Changing a minibinder against a DUF2691 family protein

The target is a DUF2691 family protein from Eubacteriales, possibly just one domain of it.

Target sequence: MKTYSIHSGLSKGRSIKSGWLVPADYDFWEPLVTYFIRKCTHFRIDCWIGETTAIERAKVHGENLDLGVNNMKAFTGEITDQFISELIHDPFDDEGKIKWFSIFLIKDDRILFSSEHYGSEFSASDLDEEDVEFVRSVMPVDFYLHVYDMDDYHETNF

Starting binder: MTEQQKRIVDFKIERGVRKAKFLKLDPEESKQEVFDYAWDRLKDMFDPDQLRDYLESRGFYKIKQ

Here is the predicted structure of the unmutated complex.
């Protein structure tokens, strides 16, 4: 059985105040996140230290995780019904972007799915063909979608 | 850099490498793409000199001009 990974990133969107490019709309968010969160048991959320509201919301669901890096607060915990509800139904901040800078959904201590840069870059691993076709069906044309066939993948030495 | 810090950077390096391979970049373009991918996402999380030194130690660098 072939195994795939994907990486998707925004080619076109709107600028927010910080200069980051984010999706013009997030219609894909609920179906995409719902599909992957059901496969996972734990999460990690990364927030910049100045994102006070995002940090307060992350603390409701998880415990501080010291990444040992500058300017970043991270939080980890079990995926609960309350976490799922907030991530699916109330994920936005007052600028209309995903409130959490990065979100990692975890199974067996491995990141299975990630949303980064306020939902402008996504990755997923351990996918079969059905999973890849699902992602193709929900991602808007604003995102490029790179699909890696892990049976044919070879790292190049540099 | 600590092992935890290296794992964070290595995660971005891996994605950069996969992207460069998918785009079929030549070896020099690949090294630059990987550097740029990691740098643009990590530069505010690390001391800039330490991040650059680590990326260069892994064989990735930005060509000037």
């Amino acid at each position: 059985m072939k195994t795939y990974s994907i990486h998707s990133g925004l080619s076109k969107g709107r600028s927010i105040k910080s200069g980051w490019l984010v999706p013009a709309d997030y219609d894909f968010w609920e179906p995409l996140v719902t599909y992957f969160i059901r496969k996972c048991t734990h999460f990690r959320i990364d927030c910049w230290i100045g994102e006070t509201t995002a940090i307060e919301r992350a603390k409701v669901h998880g415990e501080n995780l010291d990444l040992g890096v500058n300017n970043m607060k991270a939080f980890t915990g079990e995926i609960t019904d309350q976490f799922i509800s907030e991530l699916i139904h109330d994920p936005f901040d007052d600028e209309g972007k995903i409130k959490w800078f990065s979100i990692f959904l975890i199974k067996d201590d491995r990141i299975l799915f990630s949303s980064e840069h306020y939902g402008s870059e996504f990755s997923a691993s351990d996918l079969d063909e059905e999973d890849v076709e699902f992602v193709r069906s929900v991602m808007p044309v604003d995102f490029y979608l790179h699909v890696y066939d892990m049976d044919d993948y070879h790292e190049t030495n540099f | 850099m600590t092992e935890q810090q290296k794992r964070i950077v290595d995660f971005k390096i891996e994605r950069g490498v996969r992207k460069a391979k998918f785009l079929k970049l030549d070896p020099e373009e690949s090294k630059q793409e990987v550097f740029d991918y990691a740098w643009d996402r990590l530069k505010d999380m690390f001391d800039p000199d330490q991040l650059r030194d680590y990326l260069e130690s892994r064989g990735f660098y930005k060509i000037k001009q």

Every structure and every effect on binding described here is a computed prediction, not a measurement.

Problem. Each variant is compared with the template, the best design so far, initially the starting binder. Binder M45, in helix 2, packs against target W48, V69 and M72 and shares a backbone hydrogen bond with N70. What does M45L do?

Solution. It brings a large predicted loss. The model cannot place this variant with confidence. Shorter, branched leucine may fit poorly where flexible methionine lies.

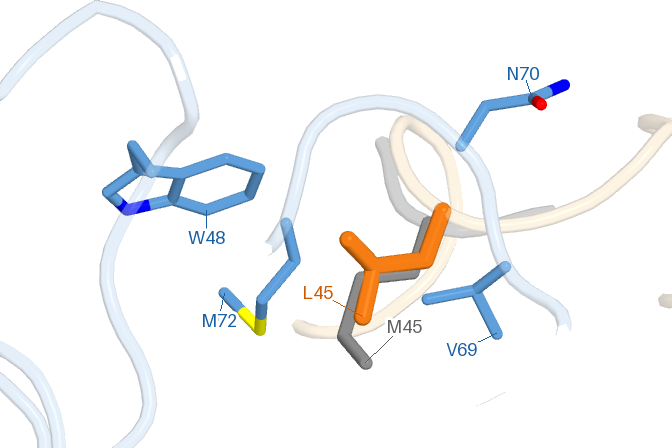
M45L beside target W48, V69, N70 and M72, with the old side chain gray, the new one orange and target residues blue. Each close-up shows one of several predicted models, with close polar atoms joined by dashes; the text follows the consensus of the predictions, so the two can differ.

Problem. Binder K19, in helix 1, grazes target Y144, H146 and Y148, while S30, in helix 2, has no steady partner. How do K19L and S30A fare together?

Solution. The variant is superior by the score and becomes the template. L19 only brushes target H146 and Y148, but A30 packs against F158. Binder V34 also reaches F158, and K21 hydrogen-bonds to the backbone of target N157. A nonpolar seat for F158 may help, though neither change is tested alone.

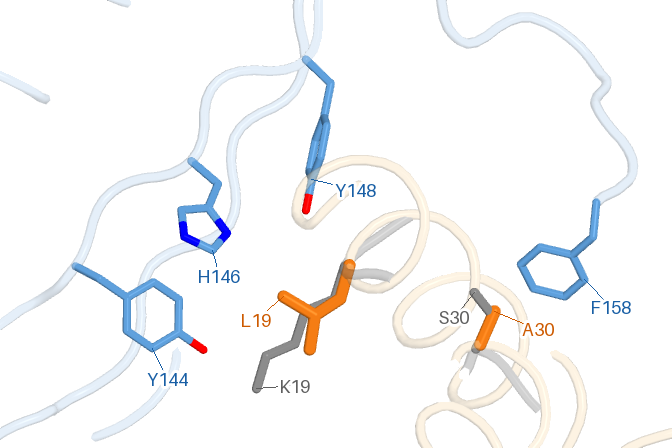
K19L and S30A with target Y144, H146, Y148 and F158.

Problem. In helix 2, binder Y37 packs against target H7 and hydrogen-bonds to E121, with which binder R41 forms a salt bridge. What follows from Y37W with R41V?

Solution. The score is about level, and the template stays. W37 has no steady contact, and V41 rests on target H117. Binder F11 and E14 gain packing on target F104 and T156 respectively, perhaps offsetting the lost bonds to E121.

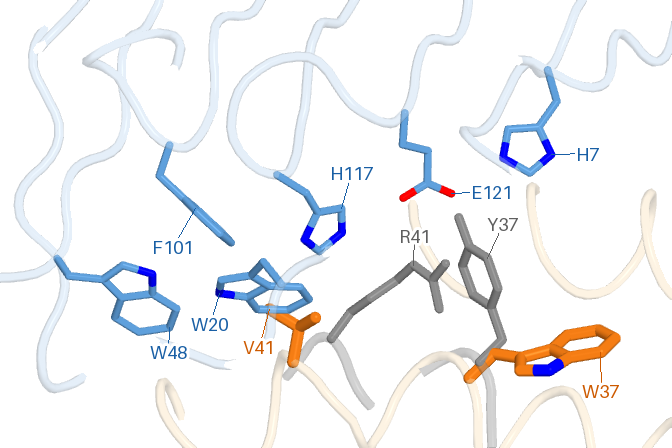
Y37W and R41V near target H7, W48, H117 and E121.

Problem. Binder D47, in a loop, makes only glancing contact with target N70. Does D47T matter?

Solution. The prediction hardly moves, so the change is not kept. T47 is just as peripheral, which suggests that the charge here contributes little.

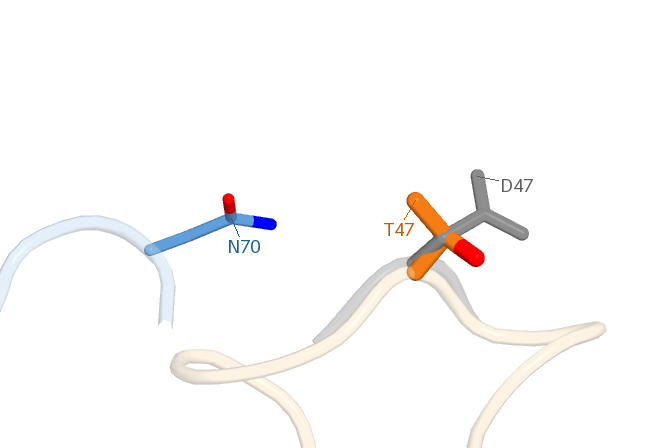
D47T beside target N70.

Problem. In helix 1, binder I8 skims target L67 and V69, while K21 packs against Y153 and bonds to the N157 backbone. How does I8Y with K21R compare?

Solution. It is far inferior by the score. Y8 packs against target L67 and V69, and R21 keeps Y153 but loses the backbone bond. That lost bond or the bulk of tyrosine could be responsible; this variant cannot separate them.

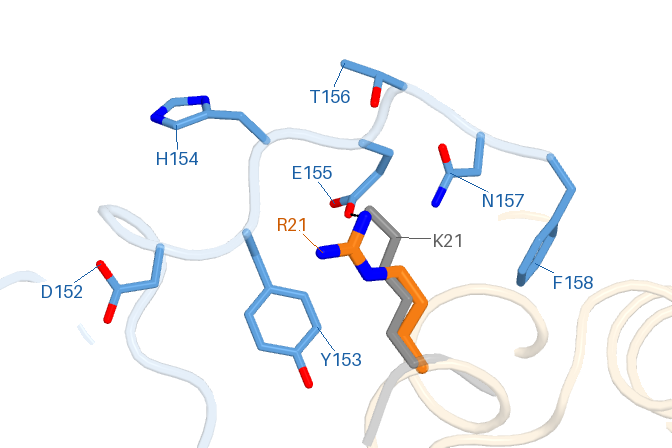
K21R beside the target stretch from D152 to F158.

Problem. Binder F22, in helix 1, lies against target H146 and Y148. What is the effect of F22L?

Solution. The result is a predicted loss. L22 touches the same partners, but a flat aromatic side chain probably meets their rings better than leucine does.

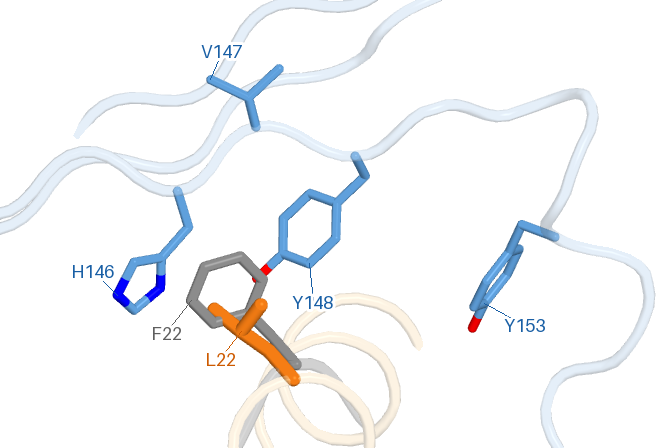
F22L with target H146, V147, Y148 and Y153.

Problem. In the current template, binder R15, in helix 1, hydrogen-bonds to target S123. What happens with R15K?

Solution. A predicted gain makes this variant the template. K15 keeps the bond to target S123 and adds a hydrogen bond to S114 and a salt bridge to E116. Lysine's compact charged tip may fit this polar patch better than arginine's broad one.

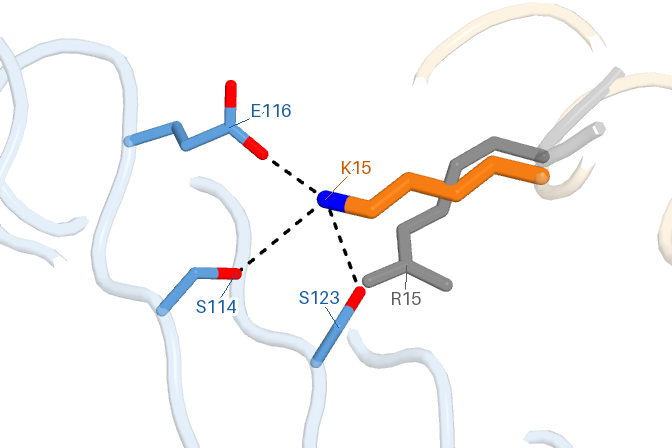
R15K with target S114, E116 and S123.

Problem. Binder R18, in helix 1, packs against target Y148, M150 and Y153. How does R18L perform?

Solution. By the score it is much inferior. L18 retains all those partners, although binder M45 loses its backbone bond to target N70. The local contacts do not explain the drop, but arginine's reach and positive charge may suit the tyrosine rings.

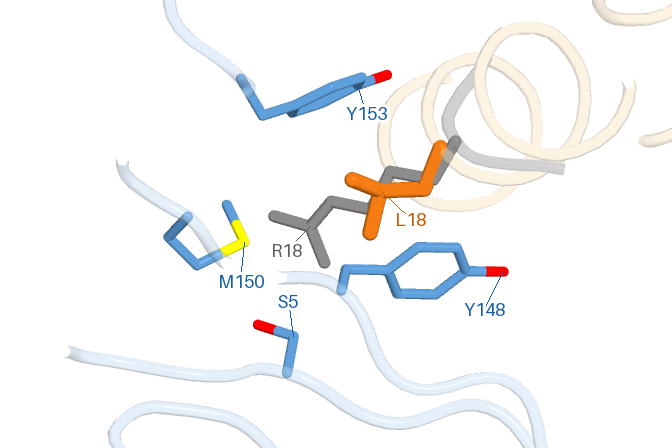
R18L with target S5, Y148, M150 and Y153.

Problem. Binder K21 now packs against target Y153 and F158 and bonds to the E155 backbone, and binder A30 also touches F158. What comes of K21Q with A30D?

Solution. The predicted loss is large, and no reliable binding arrangement emerges. The pair removes a positive charge and adds a negative one near an acidic target loop, and aspartate is a poor neighbor for the F158 ring. Either change could be the cause.

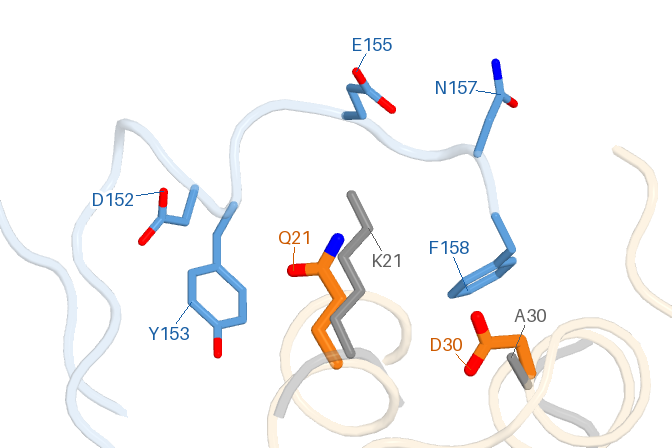
K21Q and A30D overlaid on the template's pose, with target D152, Y153, E155, N157 and F158.

Problem. Binder Q4, early in helix 1, rests against target L67. What does Q4R do?

Solution. The variant is far inferior by the score. R4 keeps target L67, reaches L65 and hydrogen-bonds to the D66 backbone, while binder M45 loses its bond to target N70. The longer side chain may disturb how the binder sits along this loop.

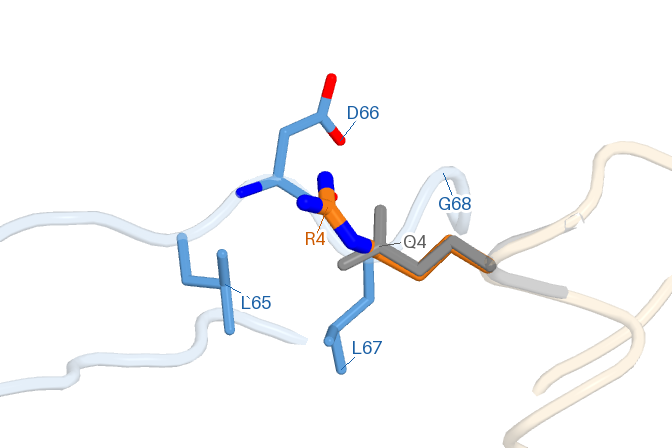
Q4R with target L65, D66, L67 and G68.

Problem. Binder F22 packs against target H146 and Y148, and binder F60, in a loop, against target F158. How do F22L and F60L fare together?

Solution. They give a large predicted loss. L22 keeps only target H146, L60 scarcely reaches F158, and binder A20 and K21 lose F158 too. F22L alone cost less on an earlier template, so weakened packing around F158 probably adds to the damage.

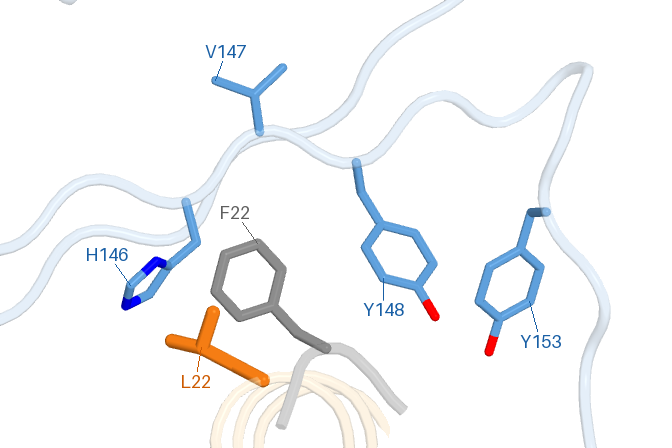
F22L beside target H146, V147, Y148 and Y153.

Problem. With binder F60 again starting against target F158, what is the result of F60W?

Solution. This variant is greatly inferior by the score. W60 still touches target F158, but the surroundings shift. Binder V34 loses F158 as P27 gains it, V17 loses target T156, and K21's backbone partner switches from E155 to H154. The larger ring seems to displace the target's tail.

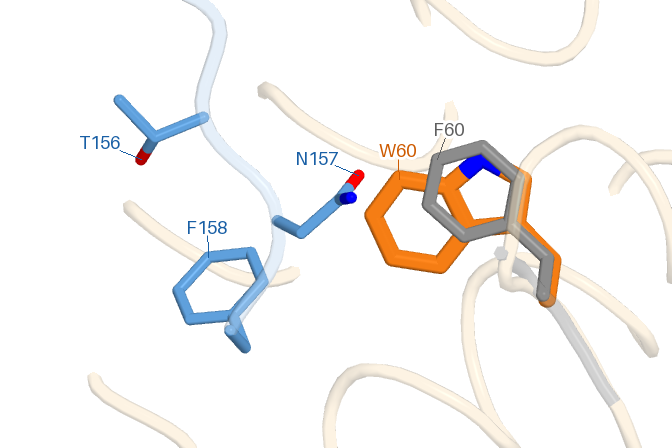
F60W with target T156, N157 and F158.

Problem. Binder F46, in the loop after helix 2, packs against target V69. How does F46W compare?

Solution. A large predicted loss follows, with the binder's placement left uncertain. Tryptophan may be too bulky for this spot.

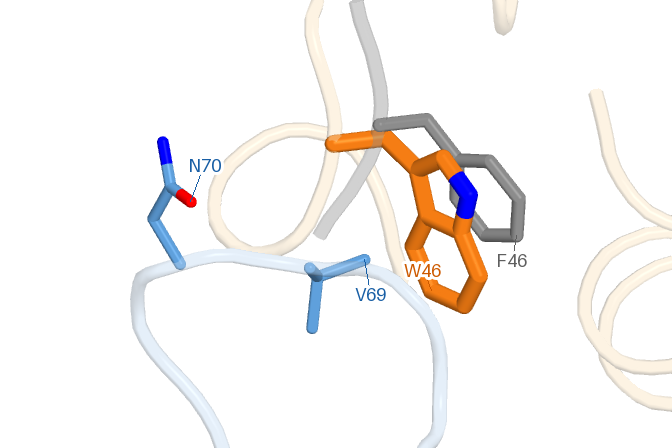
F46W with target V69 and N70.

Problem. Binder L19 lightly touches target H146 and Y148. What happens with L19W?

Solution. The score marks it as far inferior. W19 packs against target Y144, and binder R18 gains a backbone hydrogen bond with Y148, but binder V17 and K21 lose their contacts with target T156 and E155. The bulky ring may shift helix 1 relative to the target's tail.

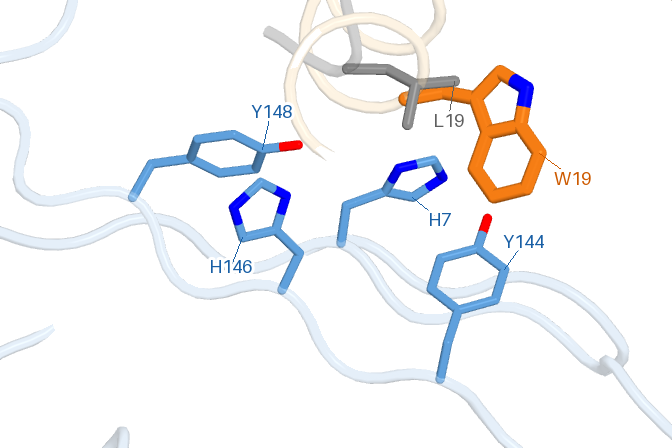
L19W with target H7, Y144, H146 and Y148.

Problem. Binder K12, in helix 1, forms a salt bridge with target E116. What does K12Y bring?

Solution. It brings a predicted gain and becomes the template. Y12 both hydrogen-bonds to target E116 and packs against it, while binder K15 still supplies a salt bridge. Binder Q5, F11 and R41 gain contacts with target L67, F104 and H117 respectively, though Q4, K15 and R18 lose L67, S123 and M150. Tyrosine probably adds useful surface while preserving a polar link.

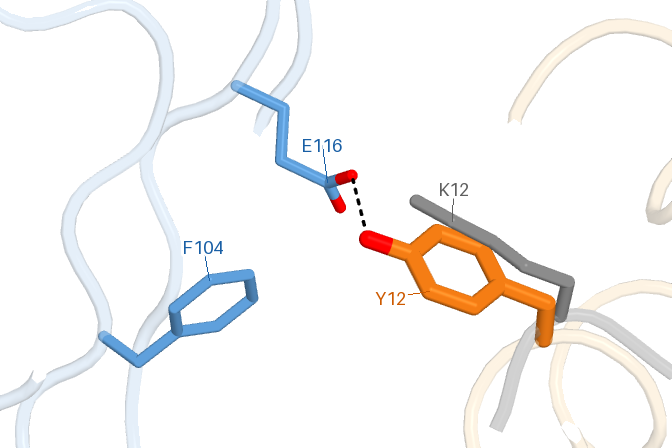
K12Y with target F104 and E116.

Problem. Binder Y37 hydrogen-bonds to target H7 and E121 and packs against H7, while binder F46 rests on target V69. What follows from Y37W with F46Y?

Solution. The variant is far inferior by the score, and the model finds no convincing way to dock it. Y37W was tolerated alongside R41V, so suspicion falls on the hydroxyl added next to nonpolar target V69. The template differs, however, and F46Y is not tested alone.

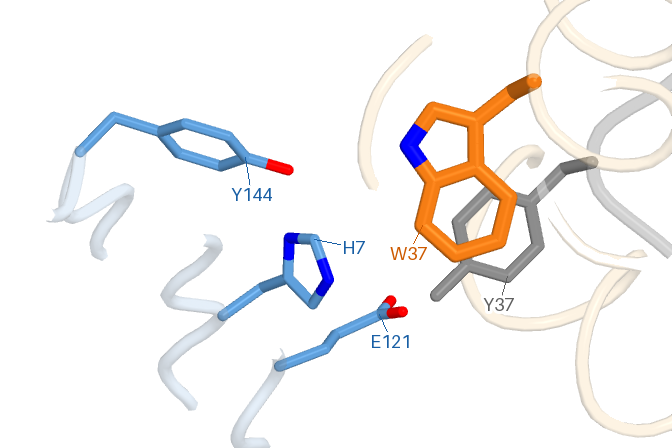
Y37W with target H7, E121 and Y144.

Problem. Binder K15 forms a salt bridge with target E116, now alongside Y12. How does K15R fare?

Solution. The outcome is a predicted loss. R15 bridges target E116 and E121, bonds to S123 and packs against H7. Elsewhere, binder Q4 and M45 gain packing, while Q5 and R41 lose target L67 and H117. The richer local contacts do not explain the result, but lysine is preferred on both templates tested.

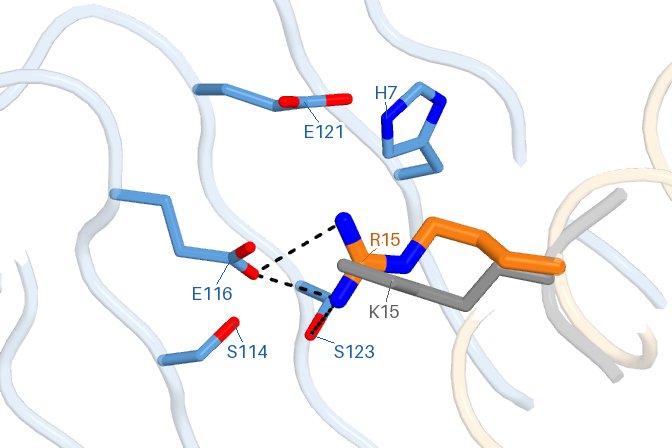
K15R with target H7, S114, E116, E121 and S123.

Problem. Binder F22 still lies against target H146 and Y148. What is the effect of F22Y?

Solution. The score is essentially unchanged, and the template stays. Y22 keeps both partners. Together with the leucine results, this suggests that the ring matters and the hydroxyl makes little difference.

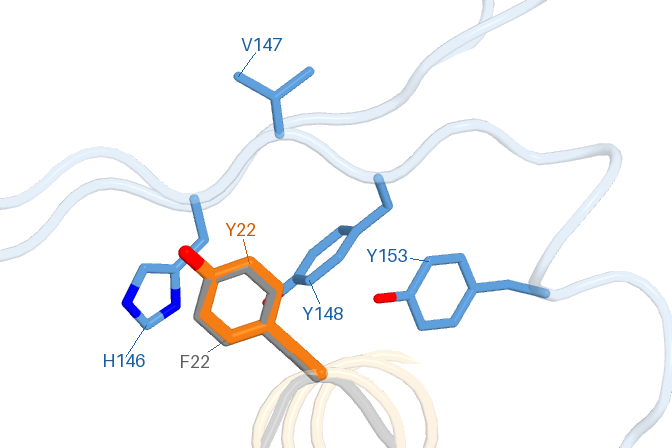
F22Y with target H146, V147, Y148 and Y153.

The best design carries K12Y, R15K, K19L and S30A. It is far superior to the starting binder by the score, and its interface is predicted with confidence.

Final binder: MTEQQKRIVDFYIEKGVRLAKFLKLDPEEAKQEVFDYAWDRLKDMFDPDQLRDYLESRGFYKIKQ

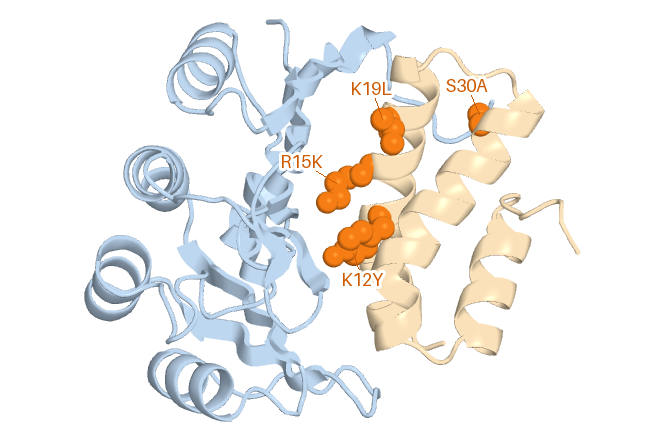
The final complex, with the target pale blue, the binder pale orange and side chains that differ from the start as orange spheres.

For this target, the predictions favor tyrosine at binder position 12 and lysine at 15 facing target E116, with arginine at 18 and phenylalanine or tyrosine at 22 against the strand bearing H146 and Y148. Around target F158 they favor close packing from binder V17, A20, K21, A30, V34 and F60, although only position 60 is tested alone. Along the target loop from L67 to M72, they favor keeping binder Q4, M45 and F46. Binder Y37 and R41 bond to target E121 but can be replaced together at little predicted cost, and position 47 accepts threonine.

The predictions argue against tryptophan at binder positions 19, 46 and 60, leucine at 18, 22 and 45, and arginine at 4 and 15. They favor side chains that fit without unsettling their neighbors over those that simply add contacts.